Researcher: The target is a Uma2 family endonuclease from a Chloroflexota bacterium: MPDVAFISKARQPEPSHEAHNPNAPDLAVEVLSPSDDPGDLRIKVTNYLAAGTVVWVVDPDKKVVEIHAPGKRADRLGMKETISGGDVLPGFALAVKEVFPG

The starting binder is this nanobody, numbered sequentially along its chain: QVQLQESGGGLVQAGGSLRLSCAASGSISSFFLMDWDRQAPGKQRELVATIFSTGVITYADSVKGRFTISRDNAKNTVYLQMNSLKPEDTAVYYCNAPLDILGSPDDEYWGQGTQVTVSS

Predicted structure:
Amino acid sequence: MPDVAFISKARQPEPSHEAHNPNAPDLAVEVLSPSDDPGDLRIKVTNYLAAGTVVWVVDPDKKVVEIHAPGKRADRLGMKETISGGDVLPGFALAVKEVFPG
Amino acid sequence: QVQLQESGGGLVQAGGSLRLSCAASGSISSFFLMDWDRQAPGKQRELVATIFSTGVITYADSVKGRFTISRDNAKNTVYLQMNSLKPEDTAVYYCNAPLDILGSPDDEYWGQGTQVTVSS
């Protein structure tokens, strides 16, 4: 369902009837295209957030990455900024300019 | 350009309630999300609540069960119902409409803020 997904070992490995969907990734990456329906995209992203998934939304047209994490303010990172992996990808760093061809 | 204006703040005793309003000068139906934030003196601004266009709502842990965010698109207004107020809730409250995912202008919109003071 996402363009890229990551599931860490720290996510609950044992089944729970009450807790959450164990198949939800820790991180989902969505790359915008001109053919995306904004309504469908919004439903997808907010469903990830409700499941506890961090979402990176890559906008190639504006050359920004939006960082959405459950219960946290969204960030918009431009070409001079760097994506941190945060708790999901500890130690990961990726300059936004490396995301976009050019 | 959309302008945001908060109202409904004031002085209230602990345990009391207030309802904040954030009136927009234009349509908010295309916005992906709208936030309430707060900033107490000498502290950093913190997120209080978010309402998404899909109907998903999130809250900061410190306000869960006491605060309720809601939206009325016909009135271009977002509300924050604050119950069981504590002195720790004293802050300037701001509404905010951050940009994108495919529905916001390039600029982020912030209101001027409304003061909430909770006395013990």

What does the site look like?

Modeller: It spans the target's helical stretch from Leu41 to Ala50, strand residues including Val57 and Glu66, and a loop carrying Lys72 and Arg73. Nothing here is assayed; all structures and binding effects are computed. The template is the best design so far, initially the starting nanobody.

Researcher: How would a candidate differing only by Phe32His/Leu33Gln/Ile101Lys/Asp106Glu compare?

Modeller: Its predicted affinity is far lower, with no reliable pose. The binder's CDR1 Phe32 and CDR3 Ile101 cover greasy target side chains, including Val45 and Leu41, which polar replacements probably suit poorly.

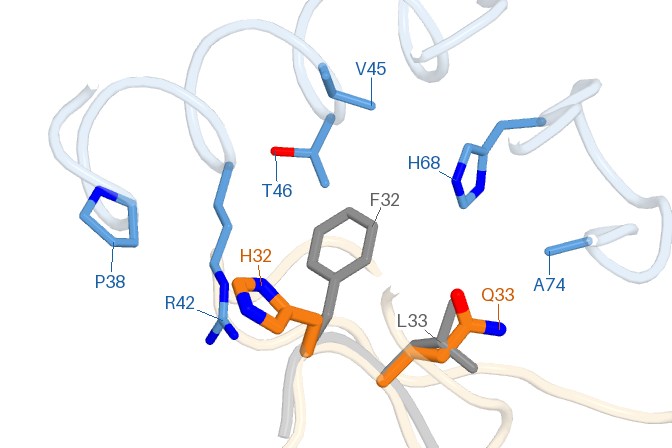
Phe32His/Leu33Gln on the earlier pose near target Arg42 and His68, with old side chains gray, new ones orange and target residues blue. Only one of the repeated predictions is pictured each time, with dashes for its possible hydrogen bonds; the text follows the consensus of the predictions, so the two can differ.

Researcher: True or false: with Phe32Lys/Phe52His/Ile101Ala/Leu102Lys, it no longer binds as well.

Modeller: True, by a wide predicted margin, and its placement is uncertain. All these edits strip hydrophobic surface, including where CDR2's Phe52 meets target Thr46 and Leu49.

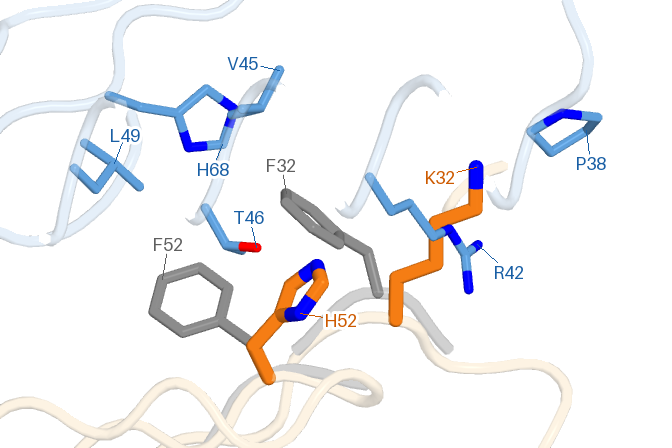
Phe32Lys/Phe52His on the earlier pose, near target Val45, Thr46 and Leu49.

Researcher: Summarise the consequence of Ile101Leu/Glu108Asn.

Modeller: Sharply reduced binding is predicted, without a trustworthy pose. Ile101 rests against target Leu41 and Val57, but leucine is similar, and CDR3's Glu108 has no lasting contact. The contacts don't explain this.

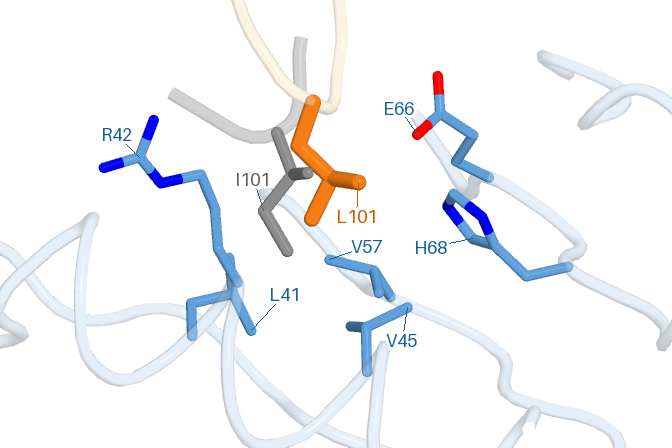
Ile101Leu near target Leu41 and Val57.

Researcher: After Thr58Asp/Leu99Lys, does it bind more or less avidly?

Modeller: More avidly, the prediction suggests, so this becomes the template. CDR2's Thr58 only grazes target Gly71, whereas aspartate hydrogen-bonds to that backbone and lies against Pro70. CDR3's Lys99 keeps leucine's contact with target Arg76 despite their like charges, and Ile101 gains backbone hydrogen bonds to target Lys62 and Glu66. The loop anchor plausibly helps, though neither edit is isolated.

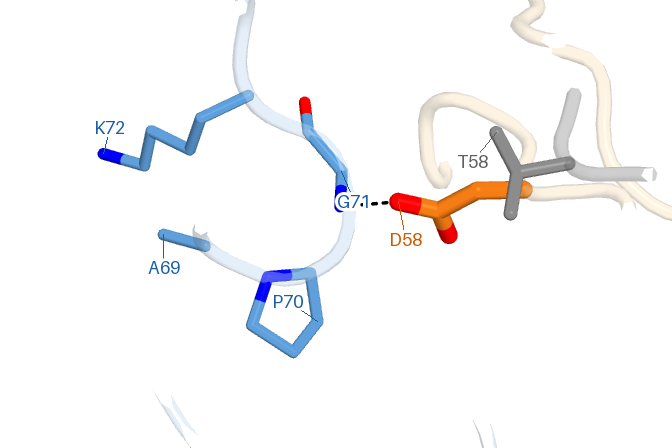
Thr58Asp beside target Pro70 and Gly71.

Researcher: Categorise Asp35Glu/Ser53Thr for affinity.

Modeller: Strongly affinity-reducing in the prediction, with no settled pose. The binder's Asp35 and Ser53 merely brush target Arg73 and Arg42, respectively, so lost contacts explain little.

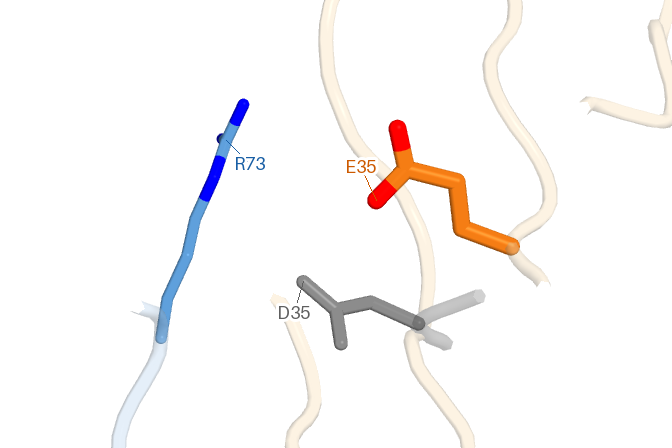
Asp35Glu near target Arg73.

Researcher: How would binding shift with Phe32Tyr/Thr54Ser?

Modeller: It is expected to weaken greatly, and no dependable pose emerges. CDR2's Thr54 fits against target Arg42, Ile43 and Thr46, hydrogen-bonding to the last. Serine lacks its methyl, while tyrosine adds a hydroxyl to a ring lying against the helix; either could hurt.

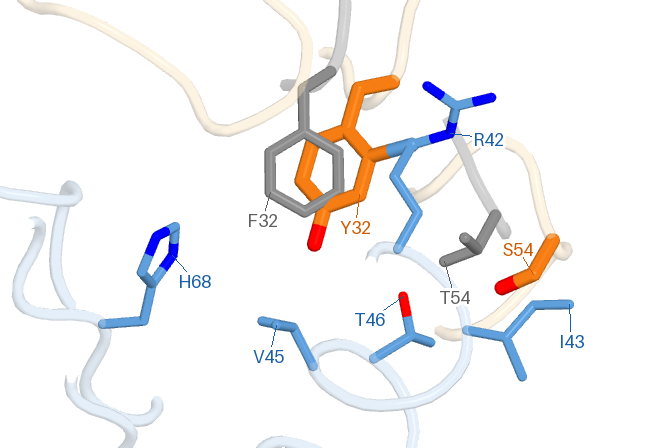
Phe32Tyr/Thr54Ser near target Arg42, Ile43 and Thr46.

Researcher: How does Ser53Pro/Asp58Val/Ile101Val/Leu102Ile compare with the template?

Modeller: Predicted affinity is much lower, and the pose is unresolved. Valine cannot make Asp58's side-chain hydrogen bond, proline constrains CDR2, and the CDR3 edits reshape side chains touching target Val57 and Leu32.

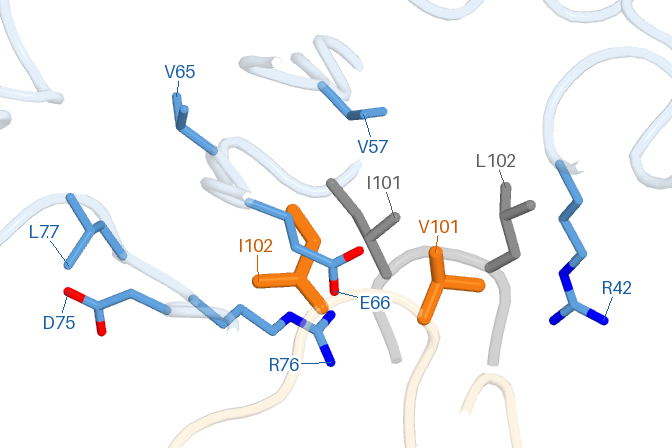
Ile101Val/Leu102Ile on the earlier pose, near target Val57 and Glu66.

Researcher: True or false: Val56Gln/Asp58Leu leaves it binding less well.

Modeller: True, much less well in the prediction, with no convincing placement. Leucine offers the target's Gly71 no hydrogen bond, and glutamine puts a longer, polar group where CDR2's Val56 meets target Thr46.

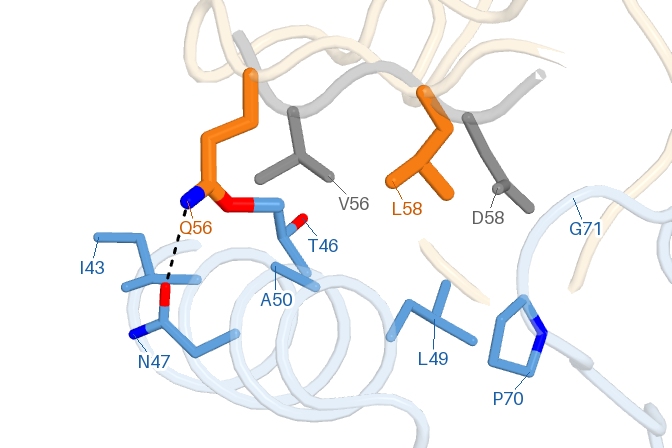
Val56Gln/Asp58Leu near target Thr46, Pro70 and Gly71.

Researcher: What is the consequence of Asp35Glu/Thr54Ala/Lys99Arg/Asp100Lys?

Modeller: Computed binding falls steeply, leaving no credible pose. CDR3's Asp100 forms a salt bridge with target Arg42, which lysine would probably repel. Alanine also removes Thr54's hydroxyl.

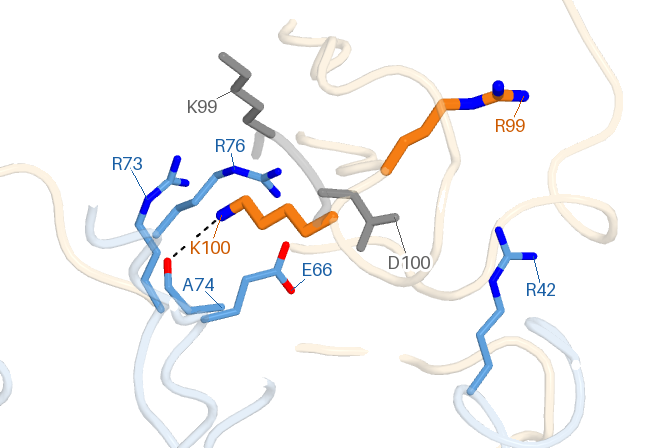
Lys99Arg/Asp100Lys near target Arg42 and Arg76.

Researcher: More or less avid after Thr54Ser/Leu102Val?

Modeller: Far less, as modelled, and the pose is uncertain. Both edits shorten interface side chains; valine may not reach target Leu32, Pro38 and Leu41 as the binder's Leu102 does.

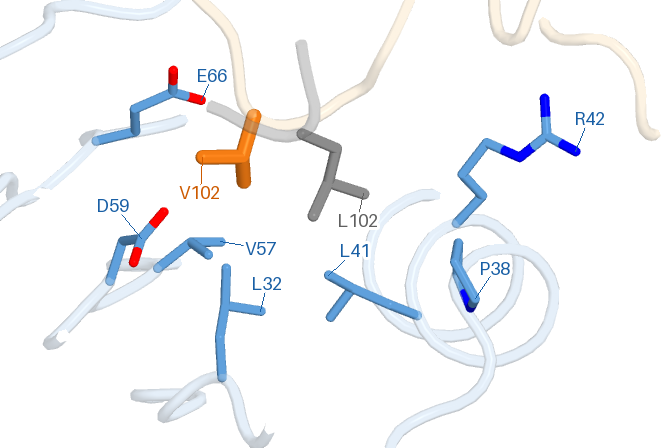
Leu102Val near target Leu32, Pro38 and Leu41.

Researcher: How would you classify Ile101Ala/Leu102Pro?

Modeller: As heavily affinity-reducing by prediction, with no stable placement. Alanine gives up most of the side chain touching target Val57 and Val64, and proline may distort this part of CDR3.

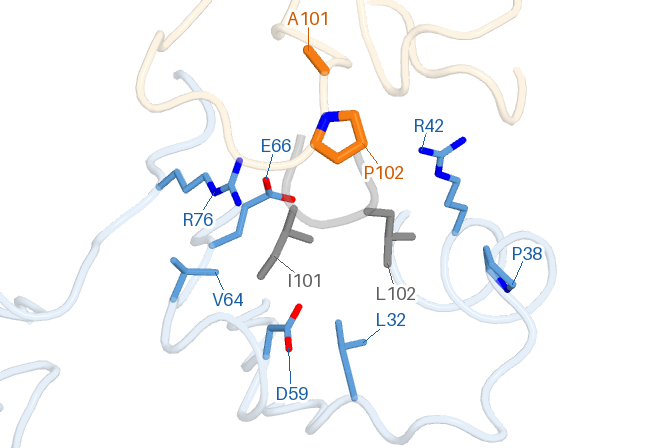
Ile101Ala/Leu102Pro on the earlier pose, near target Leu32 and Val64.

Researcher: Which way would Val56Thr/Asp58Tyr/Ile101Thr/Leu102Met move binding?

Modeller: It is predicted to weaken markedly, without a reliable pose. The threonines make hydrophobic contacts more polar, and bulky tyrosine replaces the aspartate at target Gly71. No single cause stands out.

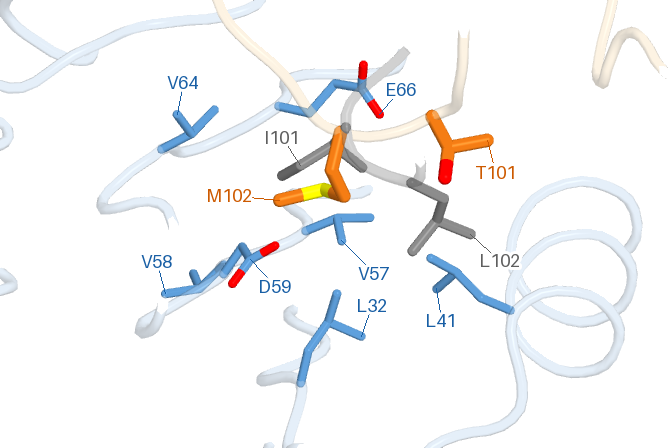
Ile101Thr/Leu102Met near target Leu32, Leu41 and Val57.

Researcher: Imagine the template with Phe32Trp/Pro98Arg/Ile101Leu/Ser104Gly. How does affinity compare?

Modeller: It is predicted to be higher, and this candidate becomes the template. Trp32's larger ring keeps target Arg42, Thr46 and His68 and also reaches Val45. Unlike proline, CDR3's Arg98 engages the target, hydrogen-bonding to Ala74's backbone, albeit near positive Arg73. Leu101 moves from the target's strands to Leu41, Leu102 takes over Val57 and Glu66, and Gly104 makes little contact.

The binder's Ser53 and Lys99 backbone now hydrogen-bond to target Arg42, and its Asp35 pairs with Arg73. The credit can't be divided, and Ile101Leu's earlier appearance in a losing candidate suggests that context matters.

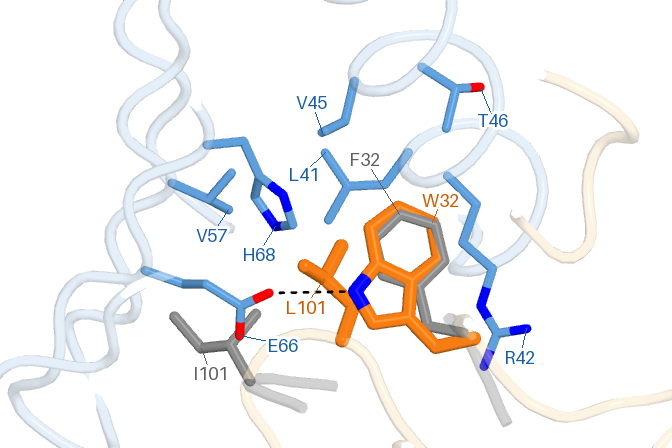
Phe32Trp/Ile101Leu near target Leu41, Val45 and His68.

Researcher: True or false: with Trp32Phe/Thr54Gly, it binds less well than the template.

Modeller: True, and the predicted drop is large. Phe32 keeps target Arg42 and His68 but loses Val45 and Thr46, while Gly54 makes no lasting contact. Together they seem to loosen the hold on the helix.

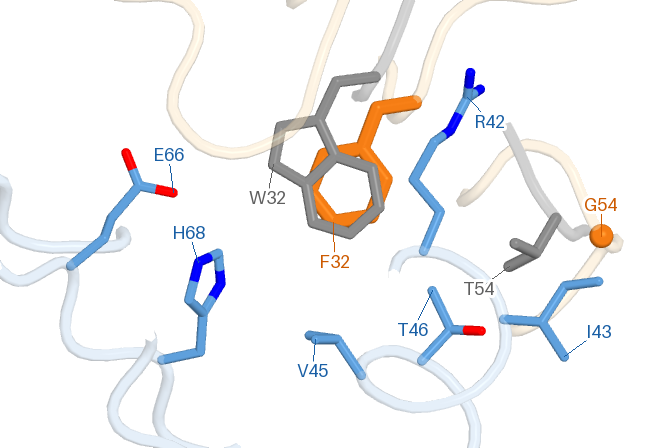
Trp32Phe/Thr54Gly near target Arg42, Val45 and Thr46.

Researcher: Sum up the effect of Phe52Met/Asn96Asp/Asp100Thr/Leu102Pro.

Modeller: Greatly reduced binding is predicted. Met52 retains phenylalanine's partners, and CDR3's Asp96 turns a hydrogen bond with target Arg73 into a salt bridge. But Thr100 loses the bridge to target Arg42, and Pro102 leaves Leu32, Val57 and Glu66 for the helix. Those losses probably outweigh the gain.

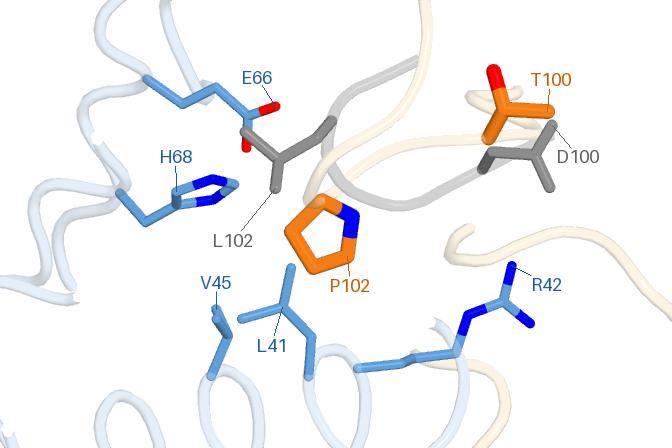
Asp100Thr/Leu102Pro near target Leu41, Arg42 and Val45, with the old binder laid onto the new pose.

Researcher: Does Thr54Asn/Lys99Pro bind more or less avidly?

Modeller: Less avidly, by prediction. Asn54 only skims target Thr46 and Asn47, without threonine's close fit, and Pro99 loses the backbone hydrogen bond to Arg42. The binder's Trp32 gains a hydrogen bond to target Thr46, apparently too little compensation.

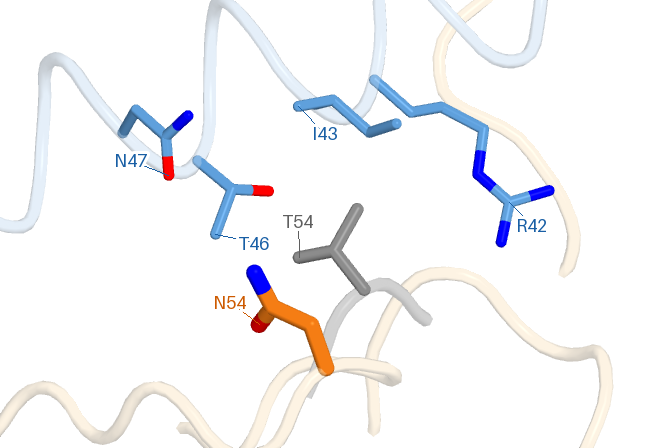
Thr54Asn near target Thr46 and Asn47.

Researcher: Categorise Ser30Met/Ser53Ala/Thr54Ala/Asp107Glu.

Modeller: Affinity-reducing, as computed. The binder's positions 30 and 53 lose hydrogen bonds to target Arg42, and Ala54 lets go of the helix, which probably explains the decline. CDR3's position 107 has no steady partner either way.

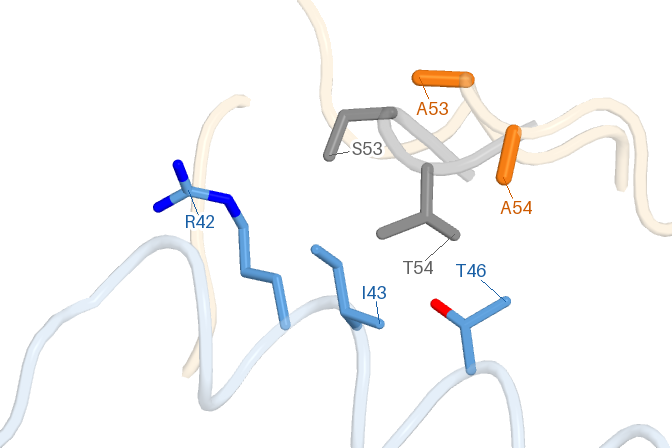
Ser53Ala/Thr54Ala near target Arg42, Ile43 and Thr46.

Researcher: How would binding respond to Asp58Ile/Arg98Asn/Leu101Asn/Gly104Leu?

Modeller: It is expected to weaken severely, with no dependable pose. The edits remove side chains that engage target Gly71, Ala74 and Leu41, and add bulk near Arg76. Any of these might contribute.

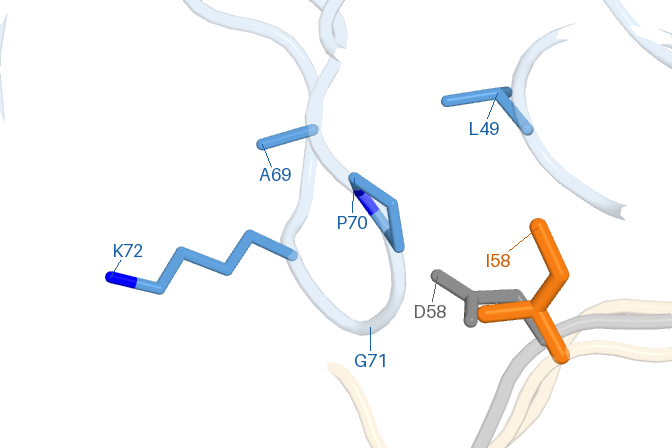
Asp58Ile beside target Pro70 and Gly71.

Researcher: How would Leu33Ser/Asp100Glu/Gly103Ser/Asp106Glu compare with the template?

Modeller: Predicted affinity is higher, so these edits carry forward. Glu100 keeps the salt bridge to target Arg42, perhaps more comfortably with its longer reach. Ser103 loses glycine's backbone hydrogen bond to target Arg76, and the binder's positions 33 and 106 have no steady contact before or after. The contacts leave the gain largely unexplained.

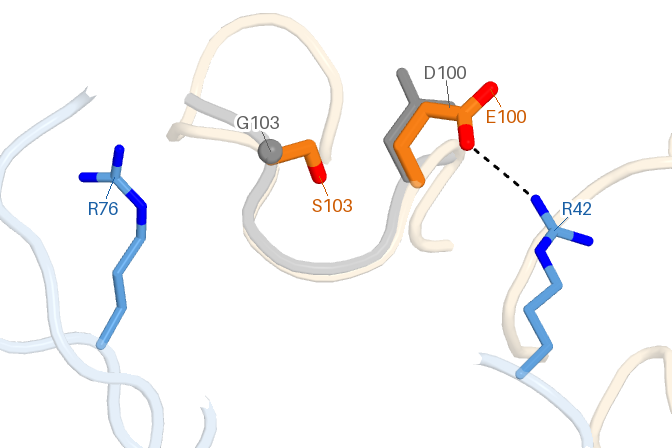
Asp100Glu/Gly103Ser near target Arg42 and Arg76.

Researcher: Which design is best overall?

Modeller: That last candidate, predicted to bind far better than the start, with a confidently modelled interface: QVQLQESGGGLVQAGGSLRLSCAASGSISSFWSMDWDRQAPGKQRELVATIFSTGVIDYADSVKGRFTISRDNAKNTVYLQMNSLKPEDTAVYYCNARKELLSGPEDEYWGQGTQVTVSS

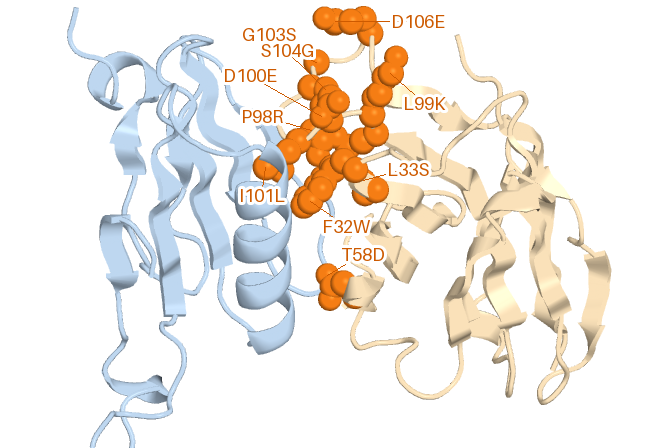
The final complex, with the target pale blue, the binder pale orange and side chains that differ from the start as orange spheres.

Researcher: What does this target want from a binder?

Modeller: On the target's helix, the predictions favor a large aromatic, Trp32, over Val45 and Thr46, with Phe52, Val56 and Thr54 alongside. Threonine supplies both a methyl and a hydroxyl there. The target's Arg42 takes a salt bridge from an acid at binder position 100, plus hydrogen bonds from Ser53 and the backbone at 30 and 99.

In CDR3, they favor hydrophobic Leu101 against target Leu41 and Leu102 against Leu32 and Val57, with Arg98 pairing with target Glu66 in the final design. At the target's loop, they favor a short acid, Asp58, at the Gly71 backbone, while framework Asp37, Leu47 and Trp110 meet Arg73.

They argue against replacing Thr54, Asp58 or Leu102, removing the negative charge at 100, or putting small or polar side chains at 32 and 101. Every candidate doing so is predicted to bind worse, although each carries several edits, so these preferences remain inferences.